# Designing a nanobody against Mycoplasma ribonuclease P protein

The target is the protein component of ribonuclease P from Mycoplasma.

Target sequence: MKKKYRLLKRPDFEKTLKRGTKVSSSNFICYYLKDLSSLNIRIGIIIPKKKCKSSPNRKYLKRLFWAFSREENLNFFPKVKCVFFYRSEFLQNFSKKRVNFEEMRLDFLSVVLRIENRVNK

Starting nanobody, numbered sequentially along the chain: QVQLVESGGALVQPGGSLRLSCAASGFTFRPLLMRWYRQAPGKEREWVAGMLRISGRTSYEDSVKGRFTISRDDARNTVYLQMNSLKPEDTAVYYCNVFDGREYWGQGTQVTVSS

Folding the sequences together gives this model.
Amino acid sequence: MKKKYRLLKRPDFEKTLKRGTKVSSSNFICYYLKDLSSLNIRIGIIIPKKKCKSSPNRKYLKRLFWAFSREENLNFFPKVKCVFFYRSEFLQNFSKKRVNFEEMRLDFLSVVLRIENRVNK
Amino acid sequence: QVQLVESGGALVQPGGSLRLSCAASGFTFRPLLMRWYRQAPGKEREWVAGMLRISGRTSYEDSVKGRFTISRDDARNTVYLQMNSLKPEDTAVYYCNVFDGREYWGQGTQVTVSS
């Protein structure tokens, strides 16, 4: 994913989690915060070690998130900060063999479109 | 079941214009996201244009900005791509794509820009 769409700074993560609005889907929880100072949607992903203890699995799940989010055209989506999590239920039952990439990509797309609808109403 | 049918593809001279249509059939069709893609021979499919239903915001690939316009007619369940100032490099199969909880693709319409 291009750097301009990434949430990179620790204060941005902390502010978004503290003040953001929650949206839930089948595979994700997302906190978002409107940010008119940014030119683009800014996205971060957190996988707590407590929820997924395997370091290789955390690395895989981060690469997976960036892969399906990269296929979406983010340049016309709203100017918000987003912090994504995989749902605990997904992580507890996680298996690389059971990952449905297209289902998760479409689930991600549904979350960002719901944020767009709420911000631009 | 929703089906998307593209039409309007033709052979045109450079500098010409075409309007592509993407008609939905089935039940009421109110997609949240409408997009056009294209695929030239030997190349990967590329995004061309998109429109968000709620905000009405549009966005275009840089090479088509100012020449192409995405629009819609909700009464006809149709998405359009107006293509002006066509160039040989616009030659491709053009695909309609919509998202409304599920993703749907049309089967494509051929646009050829040649002398």

All structures and outcomes here are computed predictions, and none has been tested experimentally.

## Trial 1: L32→E/I54→Y

Q: If the binder carries L32→E/I54→Y, does its predicted binding get stronger?

A: No, it stays about the same. In CDR1, L32 grazes target L113 and N117, while E32 grazes only L113. In CDR2, Y54 rests against target N117 just as I54 does. The starting design remains the reference, the best so far and the base for each new trial.

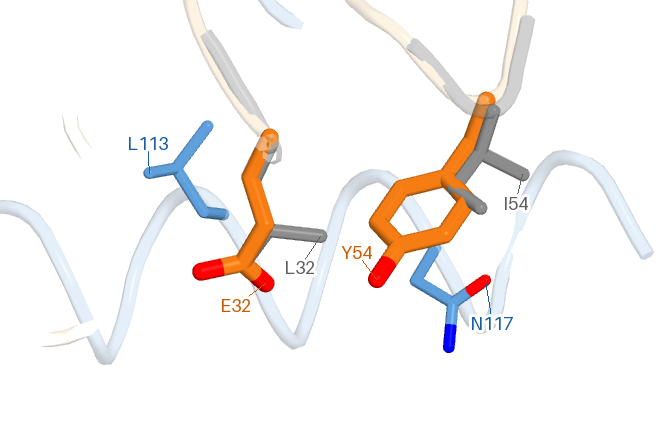
L32→E/I54→Y near target L113 and N117, with old side chains gray, new ones orange and target residues blue. Throughout, dashed lines are the polar contacts of just the one model drawn; the text goes by what most predictions agree on, which may be fewer bonds.

## Trial 2: R57→E/F99→L

Q: What's the verdict on R57→E/F99→L?

A: Unfavourable, with much weaker predicted binding and no reliable pose. In the reference, R57 in CDR2 lies against target F76 and hydrogen-bonds to its backbone. F99 in CDR3 covers target L106, L109, S110 and L113, a largely hydrophobic helix face. Glutamate cannot donate that hydrogen bond and leucine offers less surface, so either could be responsible.

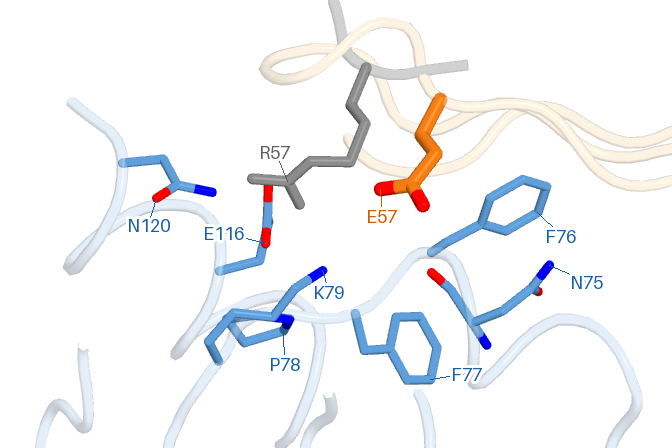
R57→E with target F76, K79, E116 and their neighbours.

## Trial 3: S55→D/E103→Q

Q: A colleague expects S55→D/E103→Q to bind more poorly than the reference. Does the prediction agree?

A: Yes, by a wide margin, and the pose becomes uncertain. S55 in CDR2 hydrogen-bonds to target E116 and touches N120, so aspartate would bring like charges together. E103 in CDR3 sits near target E102 and L106 and forms a salt bridge with R105, which neutral glutamine cannot keep.

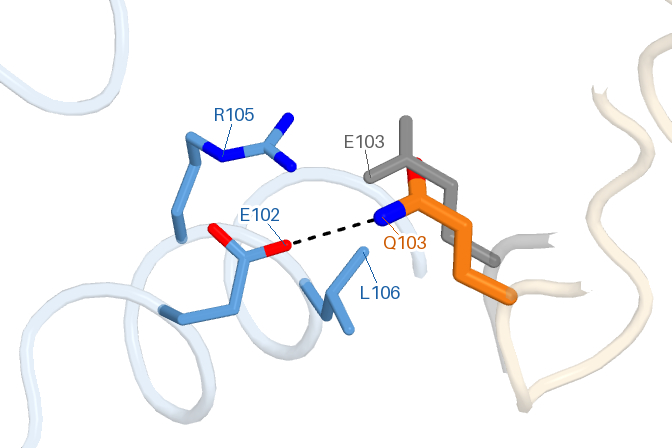
E103→Q beside target E102, R105 and L106.

## Trial 4: F99→L

Q: Is F99→L a neutral change for predicted binding?

A: No, it's detrimental. L99 still reaches target L109 and L113 but loses L106 and S110. Leucine is hydrophobic too, so the phenyl ring's advantage probably lies in its breadth, which spans successive turns of the helix.

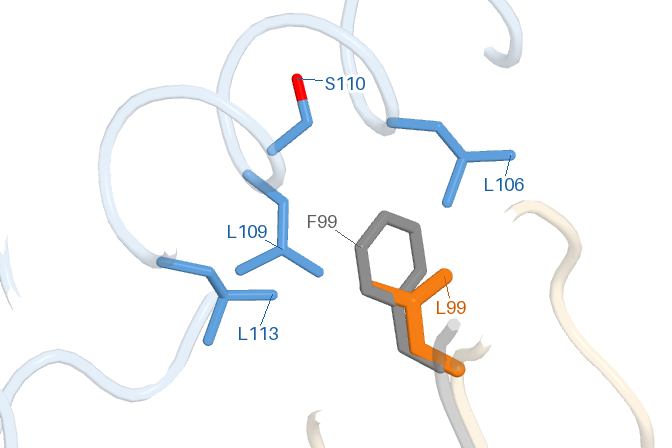
F99→L against target L106, L109, S110 and L113.

## Trial 5: L33→D/R57→S

Q: Would L33→D/R57→S strengthen predicted binding?

A: No, it weakens sharply, with no dependable pose. L33 in CDR1 nestles against target F76, L109 and L113, an oily setting that should disfavour aspartate. Serine at binder position 57 is probably too short to replace arginine's hold on target F76.

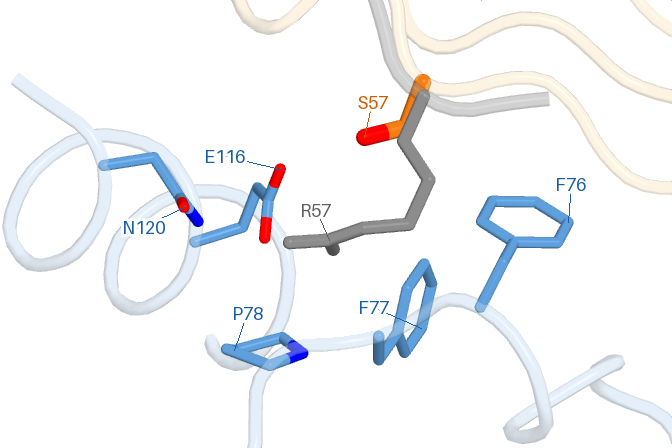
R57→S, laid onto the earlier design's pose, near target F76, F77, P78, E116 and N120.

## Trial 6: R35→L/I54→L

Q: How does R35→L/I54→L fare?

A: Unfavourably: predicted binding is far weaker, and the binder has no clear placement. R35 in CDR1 forms a salt bridge with target E72, though it also lies near the positive R105. Leucine removes that charge, while I54→L changes the branching of the binder side chain beside target N117. Their effects cannot be separated here.

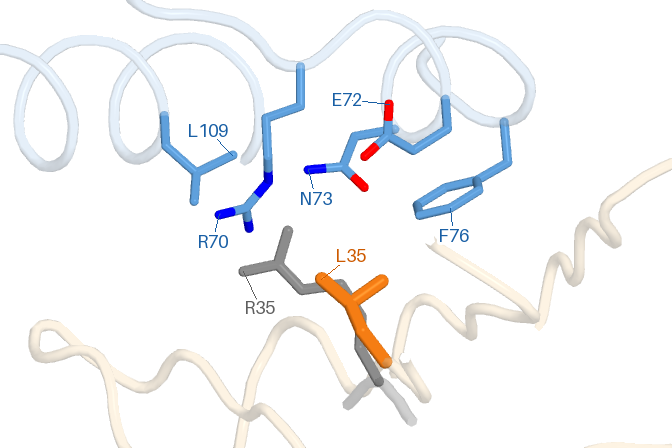
R35→L with target R70, E72, N73, F76 and L109.

## Trial 7: R57→F/F99→Y

Q: Is it true that R57→F/F99→Y is predicted to bind more poorly than the reference?

A: Yes, much more poorly, and no trustworthy pose emerges. F57 cannot make arginine's hydrogen bond to the backbone of target F76. Y99 keeps the aromatic ring but adds a hydroxyl, which may fit badly among the target's leucines.

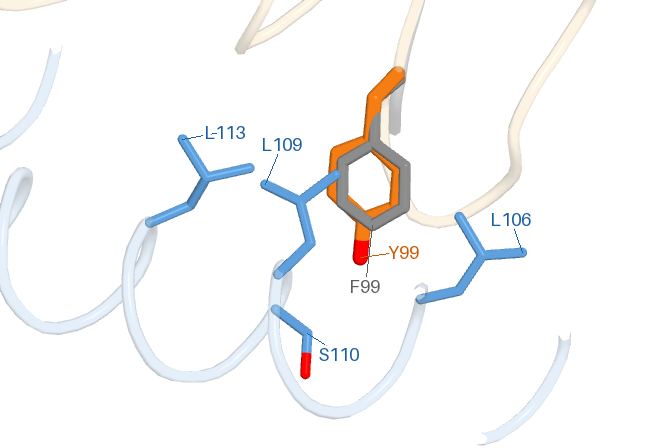
F99→Y beside target L106, L109, S110 and L113.

## Trial 8: L33→G/I54→L

Q: Does L33→G/I54→L leave predicted binding unchanged?

A: No, it's strongly detrimental, and the pose is unresolved. Glycine removes the binder side chain that meets target F76, L109 and L113, plausibly leaving a gap. However, I54→L, beside target N117, has now appeared in two large losses and may contribute.

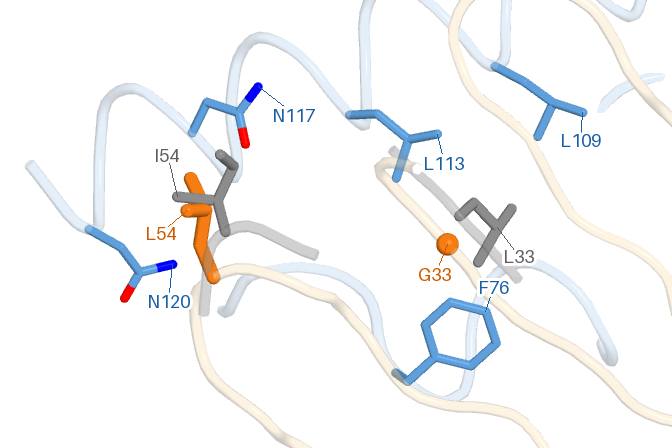
L33→G/I54→L with target F76, L109, L113, N117 and N120.

## Trial 9: L32→I/E103→Q

Q: With L32→I/E103→Q, is the binder predicted to hold on more tightly?

A: No, binding drops steeply and the pose is unreliable. Binder L32 only skims target L113 and N117, so isoleucine seems a mild change. Suspicion falls on E103→Q, which again gives up the salt bridge to target R105, though it is never tested alone.

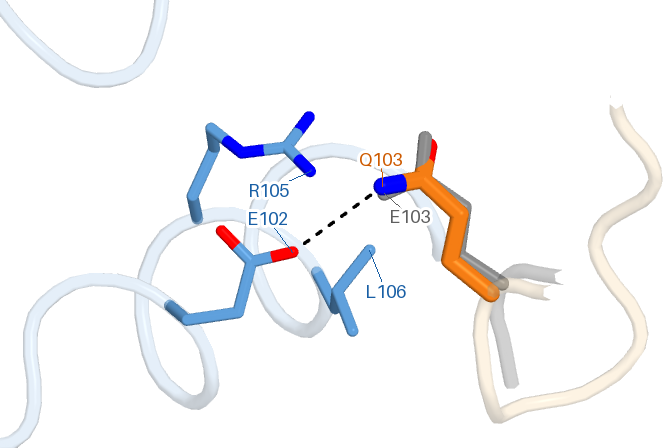
E103→Q near target E102, R105 and L106.

## Trial 10: R35→H/R57→F

Q: What's the verdict on R35→H/R57→F?

A: Unfavourable, with weaker predicted binding and a shifted pose. H35 trades the salt bridge to target E72 for packing against E72 and F76 and a hydrogen bond to N73. F57 only brushes target F76, without the backbone hydrogen bond. Binder L33 also loses target L113, and framework W47 loses target N73. Histidine's new contacts apparently cannot cover these losses.

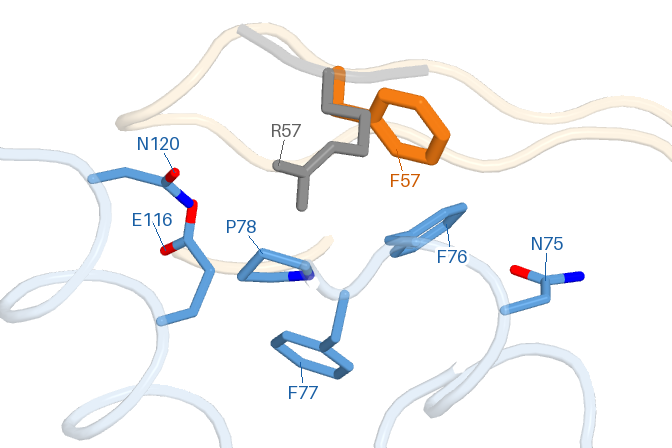
R57→F with target F76, E116 and surrounding residues.

## Trial 11: L32→R

Q: A colleague suspects that L32→R weakens binding. Is that the prediction?

A: No, it is predicted to bind more strongly. Where L32 grazes target L113 and N117, R32 settles against L113, perhaps because its long side chain reaches farther. Binder R35 exchanges its salt bridge to target E72 for a hydrogen bond to N73, so that bridge appears dispensable. Binder W47 moves its contact from target N73 to E72 and N75. This variant becomes the reference.

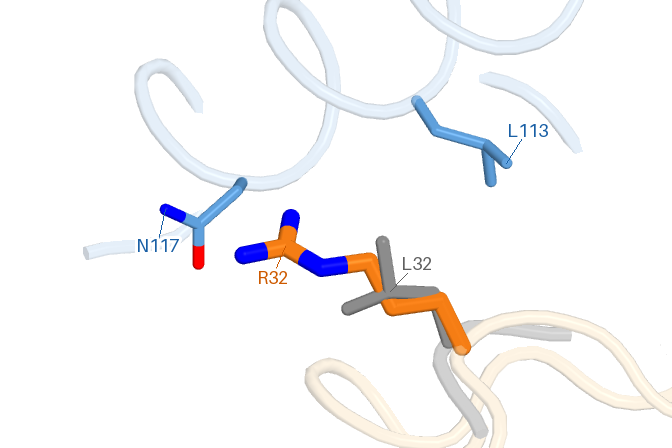
L32→R beside target L113 and N117.

## Trial 12: L33→F/E103→Y

Q: Is L33→F/E103→Y neutral as far as predicted binding goes?

A: No, it's highly detrimental, leaving no convincing pose. F33 may be too bulky for leucine's place beside target F76, L109 and L113. Y103 lacks the charge to pair with target R105. Either could explain the loss.

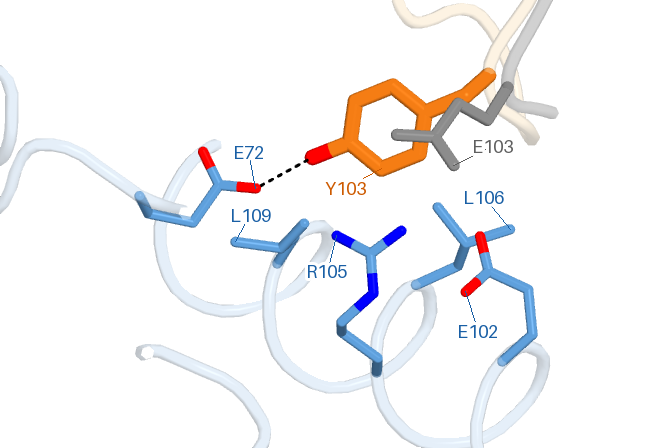
E103→Y with target E72, E102, R105, L106 and L109.

## Trial 13: T28→I/S59→G

Q: If the binder carries T28→I/S59→G, does predicted binding get stronger?

A: Yes, it does. Position 28 in CDR1 has no lasting target contact with either side chain. In CDR2, S59 sits against target N75 and F76, whereas G59 scarcely meets them. Binder W47 regains target N73, R35 loses its hydrogen bond to that residue, and R57 comes near the like-charged target K79. These contacts don't explain the gain. Both substitutions join the reference.

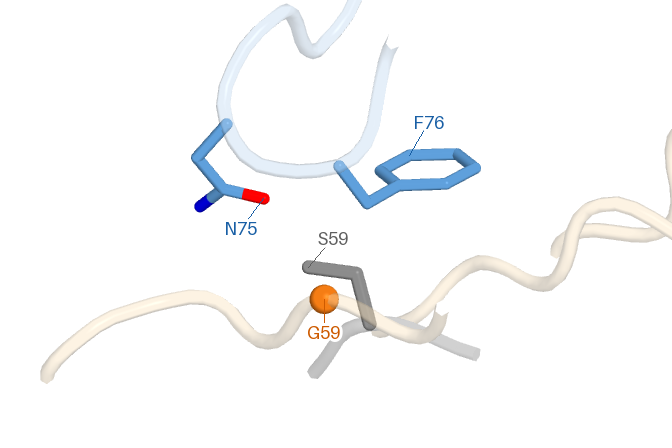
S59→G next to target N75 and F76.

## Trial 14: L52→F/T58→I

Q: What's the verdict on L52→F/T58→I?

A: Favourable: predicted binding improves. In CDR2, F52 keeps leucine's contacts with target F76 and E116 and exchanges F77 for L113, seemingly bridging the target's loop and helix. I58, like T58, only brushes target F76.

Binder R57 gains a salt bridge to target E116, and S55 gains contact with N120 while losing a backbone hydrogen bond to E116. Binder L33 leaves target F76, and R35 moves away from target R105. Both substitutions are carried forward.

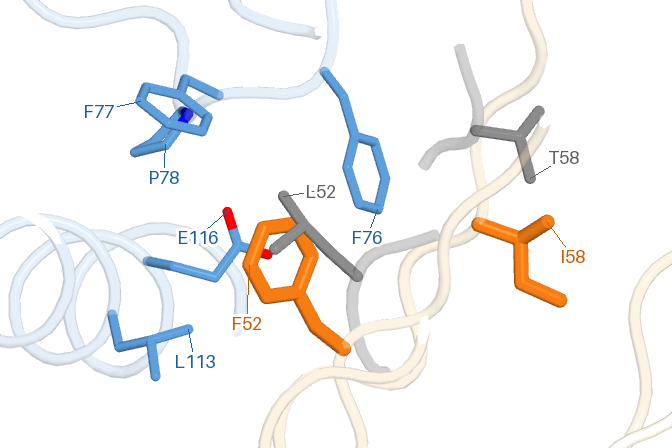
L52→F/T58→I with target F76, F77, P78, L113 and E116.

## Trial 15: F52→L

Q: Is it true that F52→L is predicted to bind more poorly than the reference?

A: Yes, far more poorly. L52 returns to target F77 and lets go of L113. Binder R57 loses both its hydrogen bond to the target F76 backbone and its salt bridge to E116, although it escapes K79. Binder L33, R35 and S55 recover their earlier contacts.

Because I58 stays in place, this trial isolates the value of F52. Its ring probably both packs well and helps position R57, and it stays in the reference.

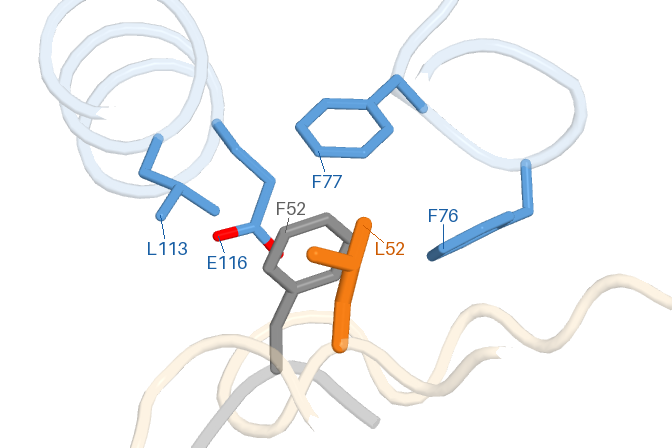
F52→L among target F76, F77, L113 and E116.

## Trial 16: R35→H/F99→L

Q: Is R35→H/F99→L a neutral change for predicted binding?

A: No, it's very detrimental. Binder R35 by now only skims target N73 and L109, and H35 lies against F76 instead. L99 again loses target L106 and S110. That loss probably contributes, as it does alone in trial 4, but histidine's share is unknown.

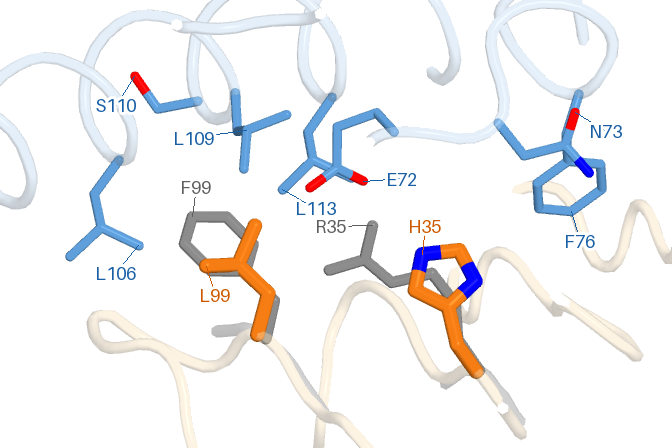
R35→H/F99→L with target E72, N73, F76, L106, L109, S110 and L113.

## The final design

The best design is the trial 14 variant, carrying T28→I/L32→R/L52→F/T58→I/S59→G. It is predicted to bind far better than the start, with a confidently modelled interface.

Final sequence: QVQLVESGGALVQPGGSLRLSCAASGFIFRPRLMRWYRQAPGKEREWVAGMFRISGRIGYEDSVKGRFTISRDDARNTVYLQMNSLKPEDTAVYYCNVFDGREYWGQGTQVTVSS

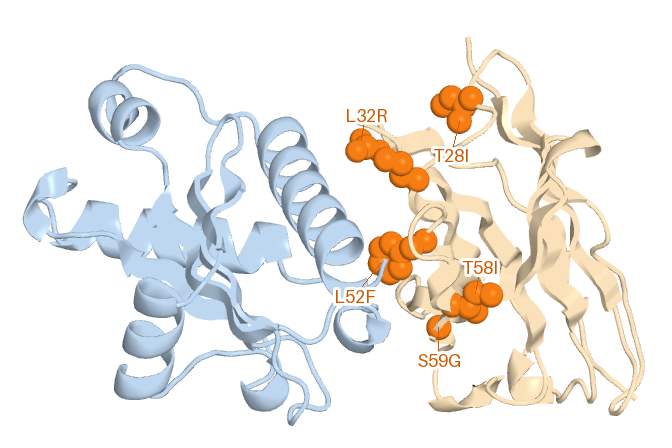
The final complex, with the target pale blue, the binder pale orange and side chains that differ from the start as orange spheres.

## What this target wants

The predictions favor broad hydrophobic cover of the target helix from L106 to L113 and of the loop residue F76. Phenylalanine suits binder positions 99 and 52, and leucine alone at either weakens predicted binding. Arginine at binder position 32 adds packing against target L113, while binder W47 rests on target N73 and F76, and I54 on N117.

Around that core, the predictions favor matched polar partners: binder R57 for the target's F76 backbone and E116, a small hydrogen-bonding S55 for E116, and a negative E103 for R105. They also favor keeping a medium-sized hydrophobic residue at binder position 33, and retaining R35. These preferences are less certain, since those positions change only in pairs, as do the retained I28, I58 and G59.

The changes to avoid are shrinking either phenylalanine and, more tentatively, removing the charge at binder positions 57 or 103, placing an acid beside target E116, or pushing polar groups into the target's leucine patch.